The chemical problem at this site was how to cover a patch of small and nonpolar side chains while also accommodating the serines, histidine and positively charged arginine that lie among them. The target was an HPr family phosphocarrier protein from Tessaracoccus, and the binder was a helical minibinder of 64 residues. All structures and binding changes described here were predictions of a computational model, not experimental observations.

Target sequence: MLPKLGAVGEQPPAATQQVSAQDGEASAEAVLVNETGLHARPAALFVAEARKFDADVQVSNGVIGPVSSTSSIGLATLNARKGDTLHLIGTGPEARQAVDALAAFIVGGFGE

Starting binder sequence: SAYYLAKLDEYFLEAFNIVMAGDYDEKEFWKEYNKKIDKLPVEMNRYKRLFVSMMKEIIEEEKQ

In silico complex, binder last:
Amino acid sequence: MLPKLGAVGEQPPAATQQVSAQDGEASAEAVLVNETGLHARPAALFVAEARKFDADVQVSNGVIGPVSSTSSIGLATLNARKGDTLHLIGTGPEARQAVDALAAFIVGGFGE
Amino acid sequence: SAYYLAKLDEYFLEAFNIVMAGDYDEKEFWKEYNKKIDKLPVEMNRYKRLFVSMMKEIIEEEKQ
């Protein structure tokens, strides 16, 4: 049930509140912390992590993208480097879990 | 060519898993990896080289 903040409708498709697990879109941001950024090995590790979730996650660096979180060459084309912010937008049954886990994975340096 | 790019990515990730597991002979690895990607059309050669370059970097980092 959506909070009642003076609105009668309950579904603001562009609202700032998160949509829980139902057909909603989930998003997260994370700053790259590793020295090599999102290059060959981090990209492959990221794809492997993304495949654990039943969700479609698109990734951009704010300038290039979006690309699929399961495309190794797509991720490499972002040319994302240490200090860049990655924007994750997920849809699907596990979208919230996926974007949160992937953001943590980025901030944690891709499990390295 | 979206089909062939997906095949290259699939082969790359399979090869990546072998490298990260660490139980492989490097000479045999390259023989088998090149054998798989060489079957793809010549129009994919630029992408084959990109994936090979990425794999070389990963293997070199694992030796350190």

The starting design met the target with two helices. On helix 1, binder Asp9 hydrogen-bonded to target Ser72, while Phe12, Leu13 and Phe16 gathered around target Ala44. On helix 3, binder Leu50 and Phe51 lay against target Ile73, Met54 and Ile58 covered target Ala40, and Glu61 and Glu62 reached target His39 and Arg41, respectively. Each trial was made on the current lead, the best design up to that point, and compared with it.

Trial 1 was E62A, which replaced a helix 3 glutamate that formed a salt bridge with target Arg41. The substitution was predicted to strengthen binding, and this design became the current lead. Ala62 made no lasting contact with the target, so the contacts did not explain the gain. An exposed salt bridge can be worth little in water, and alanine's preference for helices may have mattered more.

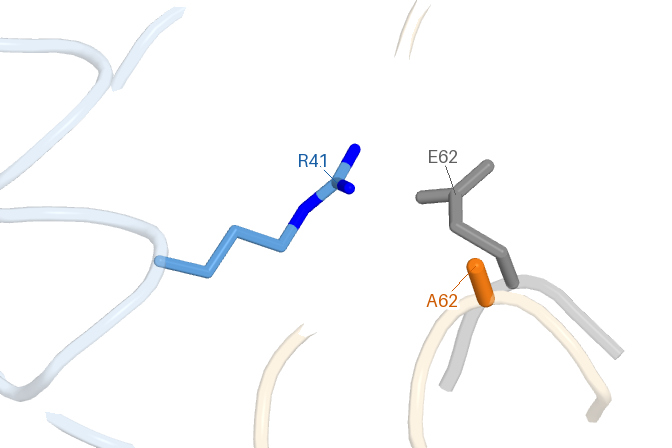
E62A near target Arg41, with the old side chain in gray, the new one in orange and target residues in blue. Only one of the repeated predictions is pictured each time, with dashes for its possible hydrogen bonds; the text goes by what most predictions agree on, which may be fewer bonds.

Trial 2 combined L13P/Y47I/I58L. In the current lead, Leu13 on helix 1 rested against target Ala44, Val47 and Arg51, while on helix 3 Tyr47 grazed target Ile73 and Ile58 covered target Ala40 and Arg41. Predicted binding was essentially unchanged, and the substitutions were not kept. Pro13 had no stable contact, Ile47 brushed target Ile73 and Thr77, and Leu58 kept the partners of isoleucine. Elsewhere, binder Leu5 reached target Ile73 and binder Asp9 rearranged its hydrogen bonds, so gains and losses may have offset one another.

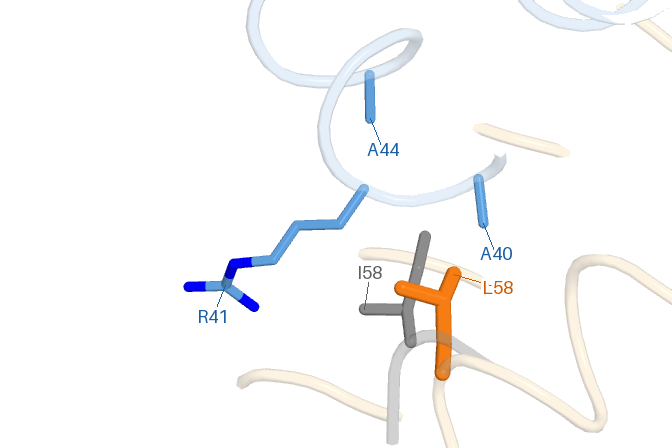
I58L with target Ala40, Arg41 and Ala44.

In trial 3, E61K reversed the charge of the helix 3 residue that hydrogen-bonded to target His39. This was predicted to weaken binding greatly. Lys61 lost the hydrogen bond and only skimmed target Thr36. A positive side chain was probably a poor neighbor for target His39 and Arg41, where a carboxylate could both accept a hydrogen bond and complement the charge.

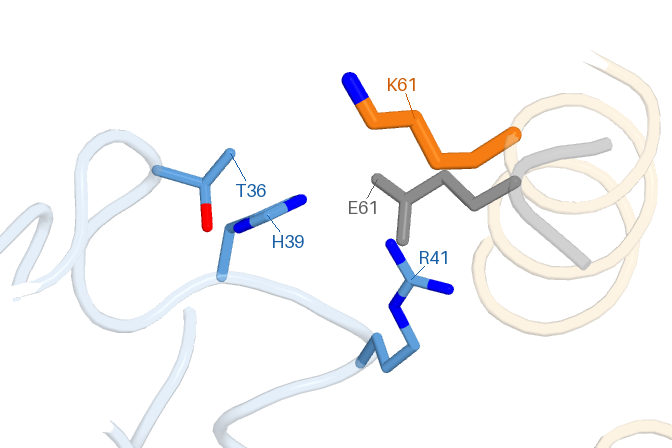
E61K with target Thr36, His39 and Arg41.

Trial 4 put three smaller side chains on helix 3 with Y47A/M54S/E61S. Tyr47 had lightly touched target Ile73, Met54 had lain against target Ala40 and Ser72, and Glu61 had bonded to target His39. A large weakening of binding was predicted. The model could not place the binder with confidence, leaving no new contacts to interpret. Losing nonpolar surface and a hydrogen bond together was a plausible cause, but no single substitution could be blamed.

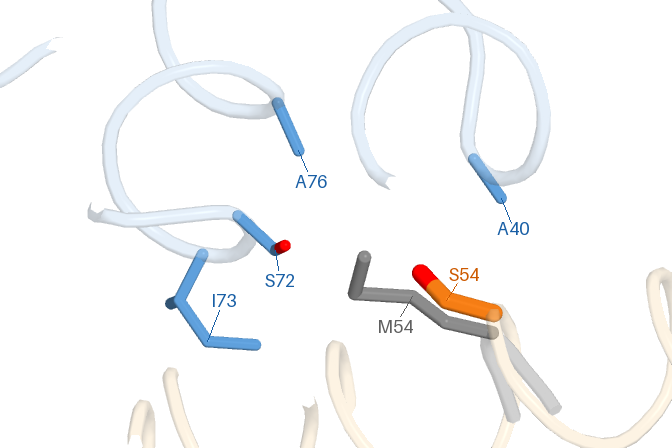
M54S with target Ala40, Ser72, Ile73 and Ala76.

Trial 5 tested Y47F/F51Y/E61R on the same helix. Tyr47 had been at the fringe of target Ile73, Phe51 had packed against that residue, and Glu61 had been paired with target His39. The combination was predicted to weaken binding. Phe47 had no persistent contact, Tyr51 stayed on target Ile73, and Arg61 only brushed target Thr36 and His39. Binder Asp9 gained a salt bridge to target Arg51, and binder Met54 gained packing on target Ile73 and Ala76. Given trial 3, the charge reversal at position 61 was a likely contributor, though it was not isolated here.

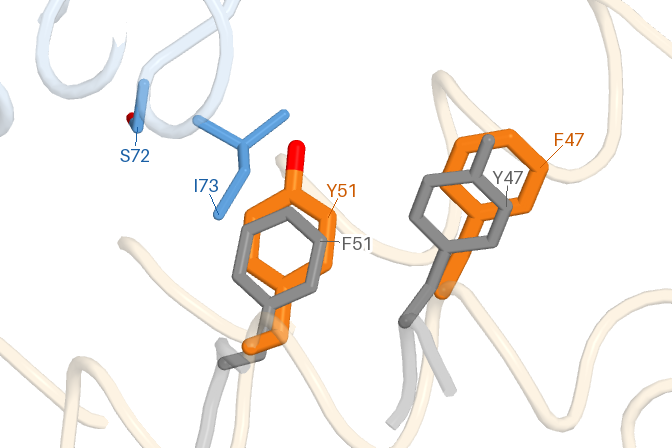
F51Y and Y47F with target Ser72 and Ile73.

Trial 6, M54F, placed an aromatic ring where the helix 3 methionine had contacted target Ala40 and Ser72. The model predicted that this would weaken binding. Phe54 kept target Ala40 and reached Ile73 and Ala76, but lost Ser72. Touching additional nonpolar residues did not ensure a better fit, perhaps because a rigid ring could not follow this surface as a flexible methionine could.

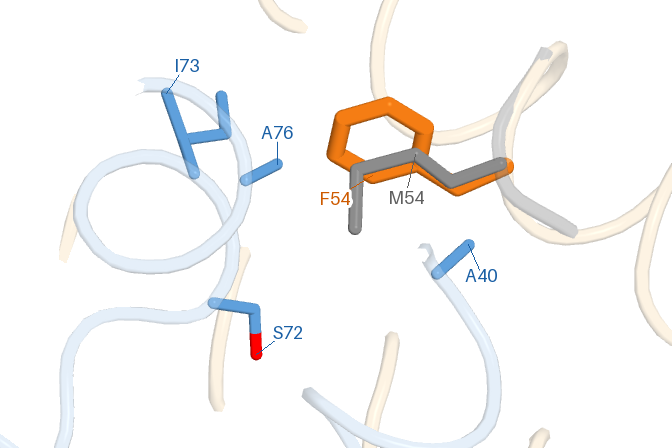
M54F with target Ala40, Ser72, Ile73 and Ala76.

Trial 7 changed both contact helices with D9S/L13F/Y47R. Asp9 had sat against target Ser71 and Ser72, hydrogen-bonding to the side chain and backbone of the latter. Leu13 had contacted target Ala44, Val47 and Arg51, and Tyr47 had grazed target Ile73. Together the substitutions were predicted to weaken binding sharply, and no reliable bound arrangement emerged. Serine may have been unable to replace the aspartate's hydrogen bonds, but the added bulk at position 13 or the charge at 47 could also have been responsible.

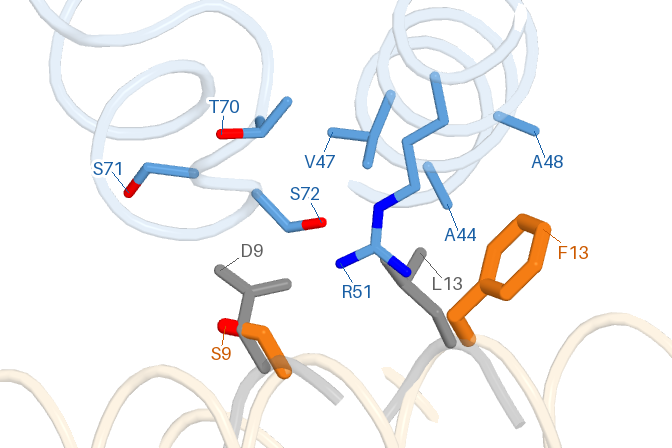
L13F and D9S with target residues including Ala44, Val47, Arg51, Ser71 and Ser72.

Trial 8 made the single substitution Y47L, at the helix 3 tyrosine that lightly touched target Ile73. It was predicted to weaken binding by a wide margin. The binder again lacked a dependable placement, which the loss of so faint a contact did not explain. Tyrosine may have helped to support or orient this version of the binder, although isoleucine had been tolerated there alongside the other substitutions of trial 2.

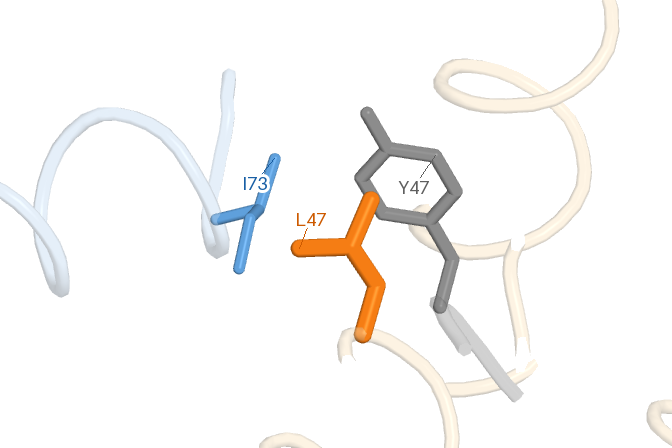
Y47L with target Ile73.

In trial 9, E61Q exchanged the carboxylate bonded to target His39 for a neutral amide of similar size. Binding was predicted to weaken. Gln61 did not keep the hydrogen bond and made only glancing contact with target Arg41. Since glutamine has about the same reach as glutamate, the result suggested that the negative charge itself was useful.

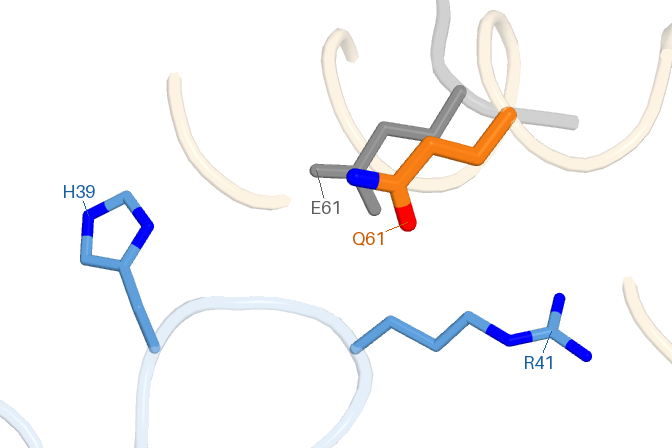
E61Q with target His39 and Arg41.

Trial 10 was E57K, one turn earlier on helix 3, where the glutamate had just brushed target His39 and Ala40. The substitution was predicted to weaken binding severely. Lys57 had no stable contact with the target. Little direct contact had been lost, so the likelier cause was electrostatic, with a positive charge replacing a negative one on the stretch facing target His39 and Arg41.

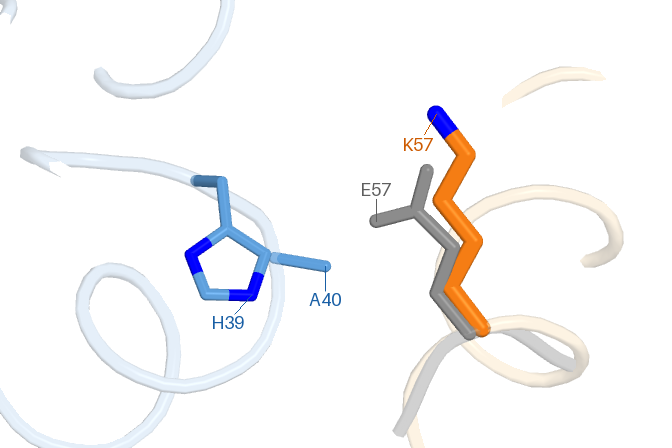
E57K with target His39 and Ala40.

Trial 11, E61A, put a methyl group in place of the side chain that hydrogen-bonded to target His39. The prediction was for weaker binding. Ala61 no longer held any contact with the target. Alanine and glutamine each cost less than lysine alone, consistent with one penalty for removing the carboxylate and a further one for reversing its charge. The milder result with arginine in trial 5 may have reflected the accompanying substitutions and contacts.

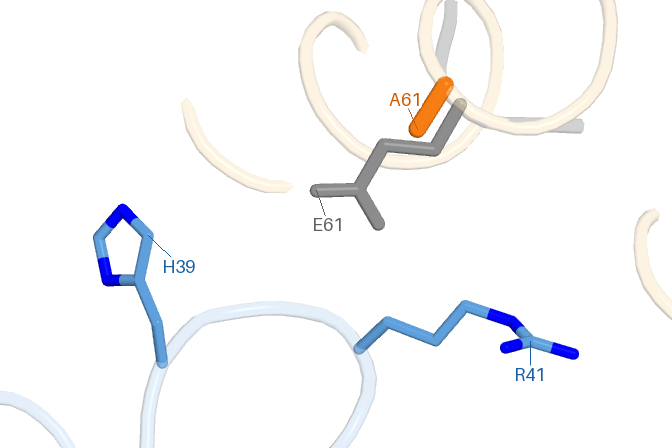
E61A with target His39 and Arg41.

Trial 12 tried M54L, another nonpolar side chain at the position that lay against target Ala40 and Ser72. It was predicted to weaken binding greatly. Leu54 retained only target Ala40. Taken with the phenylalanine result, this suggested that hydrophobicity was not enough, and that the long, unbranched methionine fitted a space that neither a shorter branched chain nor a ring filled as well.

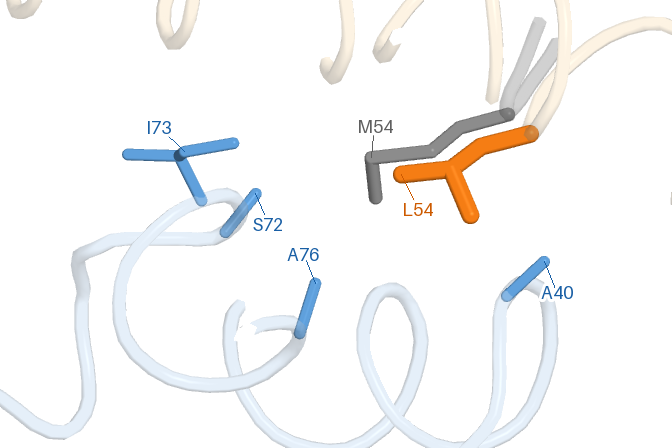
M54L with target Ala40, Ser72, Ile73 and Ala76.

In trial 13, E57A replaced the glutamate at the margin of target His39 and Ala40. This was predicted to weaken binding, though less than lysine had. Ala57 made no lasting target contact. The pattern resembled that at position 61 and suggested that, in this lead, the charge or reach of Glu57 contributed despite its slight contacts.

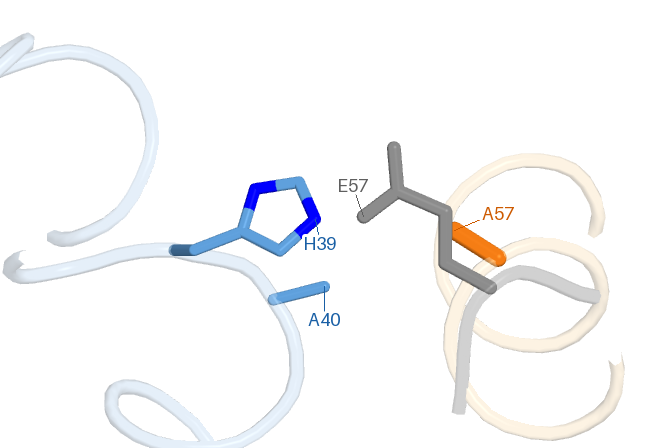
E57A with target His39 and Ala40.

Trial 14, F16Y, added a hydroxyl to the helix 1 ring that rested on target Ala44 and Leu45. The substitution was predicted to strengthen binding greatly, and it joined E62A in the current lead. Tyr16 packed only against target Ala44 and showed no hydrogen bond to the target. Farther along the helix, binder Leu5 and Leu8 both gained contact with target Ile73, and binder Asp9 traded its hydrogen bond to the side chain of target Ser72 for one to Ser71. Binder Met20 lost its packing on target Arg41. The gain may have come from a small repositioning of helix 1, as the contacts of the tyrosine itself did not account for it.

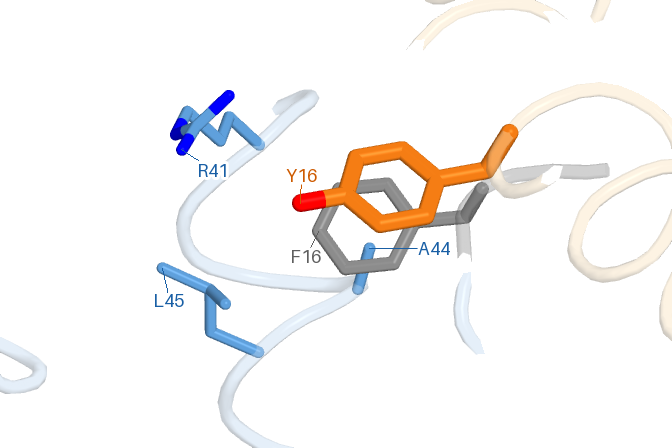
F16Y with target Arg41, Ala44 and Leu45.

Trial 15 combined M20E/Y47L/E57Q. In the current lead, Met20 on helix 1 only grazed target Arg41, Tyr47 now packed against target Ile73 and Thr77, and Glu57 hydrogen-bonded to target His39 and lay against Ala40. The set was predicted to strengthen binding, and all three substitutions were carried forward. Glu20 formed a salt bridge with target Arg41, Leu47 kept target Ile73, and Gln57 kept target Ala40 but lost the hydrogen bond. The new salt bridge was a plausible source of the gain and may have made the charge at position 57 less necessary, but no variant isolated it. Y47L, very costly alone in trial 8, was accommodated in this different background.

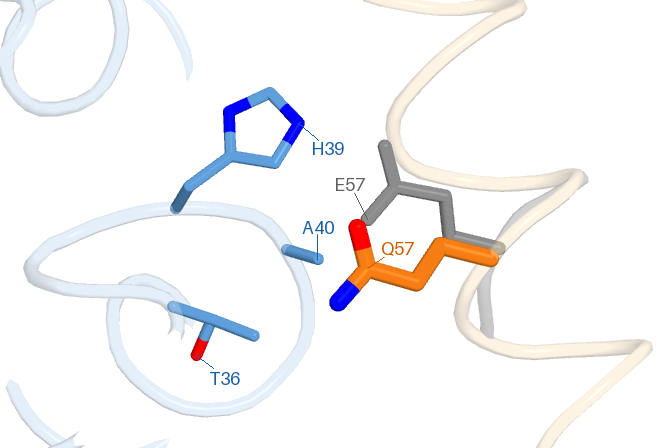
E57Q with target Thr36, His39 and Ala40.

Trial 16 was Y16F, which removed the hydroxyl from a ring now lying against target Arg41 and Ala44. Predicted binding stayed about the same, and the current lead kept its tyrosine. Phe16 contacted the same two target residues. The hydroxyl therefore seemed dispensable by this stage, possibly because the substitutions of trial 15 held helix 1 in place without it.

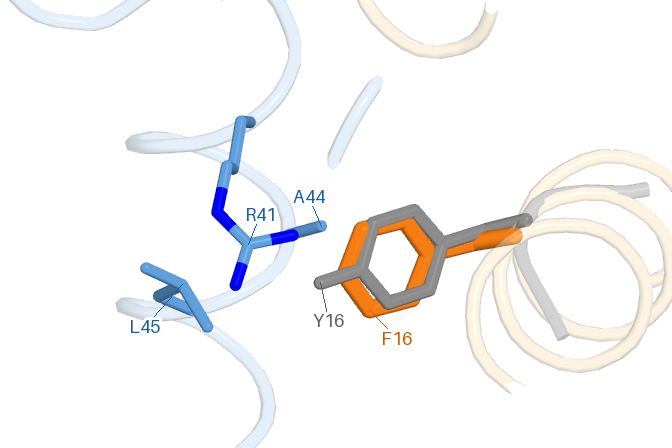
Y16F with target Arg41, Ala44 and Leu45.

The best design overall came from trial 15 and carried F16Y/M20E/Y47L/E57Q/E62A. It was predicted to bind far more strongly than the starting design, and its interface was modelled with confidence.

Final binder sequence: SAYYLAKLDEYFLEAYNIVEAGDYDEKEFWKEYNKKIDKLPVEMNRLKRLFVSMMKQIIEEAKQ

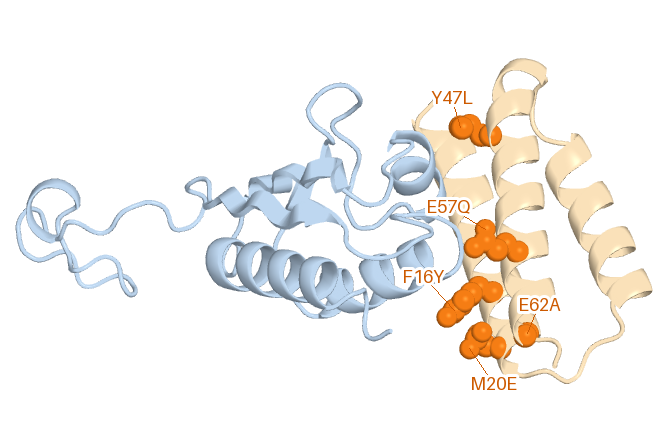
The whole final complex, with the target in pale blue, the binder in pale orange and the side chains that differ from the start as orange spheres.

For this target, the predictions favored a nonpolar center with polar anchors on either side. In the best design, binder Leu5, Leu8, Phe12, Leu47 and Phe51 surrounded target Ile73, binder Leu50 covered target Ala76 and Thr77, and binder Met54, Gln57 and Ile58 lay over target Ala40. Methionine was preferred to leucine or phenylalanine at position 54. Position 16 held an aromatic ring against target Ala44, with tyrosine much better than phenylalanine in one background and equivalent in another. On one side, binder Asp9 hydrogen-bonded to target Ser71 and the backbone of Ser72 and Ile73, although it was never changed alone. On the other, binder Glu20 and Glu61 both ended in salt bridges with target Arg41, while position 62 did better as alanine, so the placement of acidic residues mattered. The predictions argued against positive charge at binder positions 57 and 61, against removing the carboxylate at 61, and against assuming that a substitution at 47 or 57 would behave alike in every background.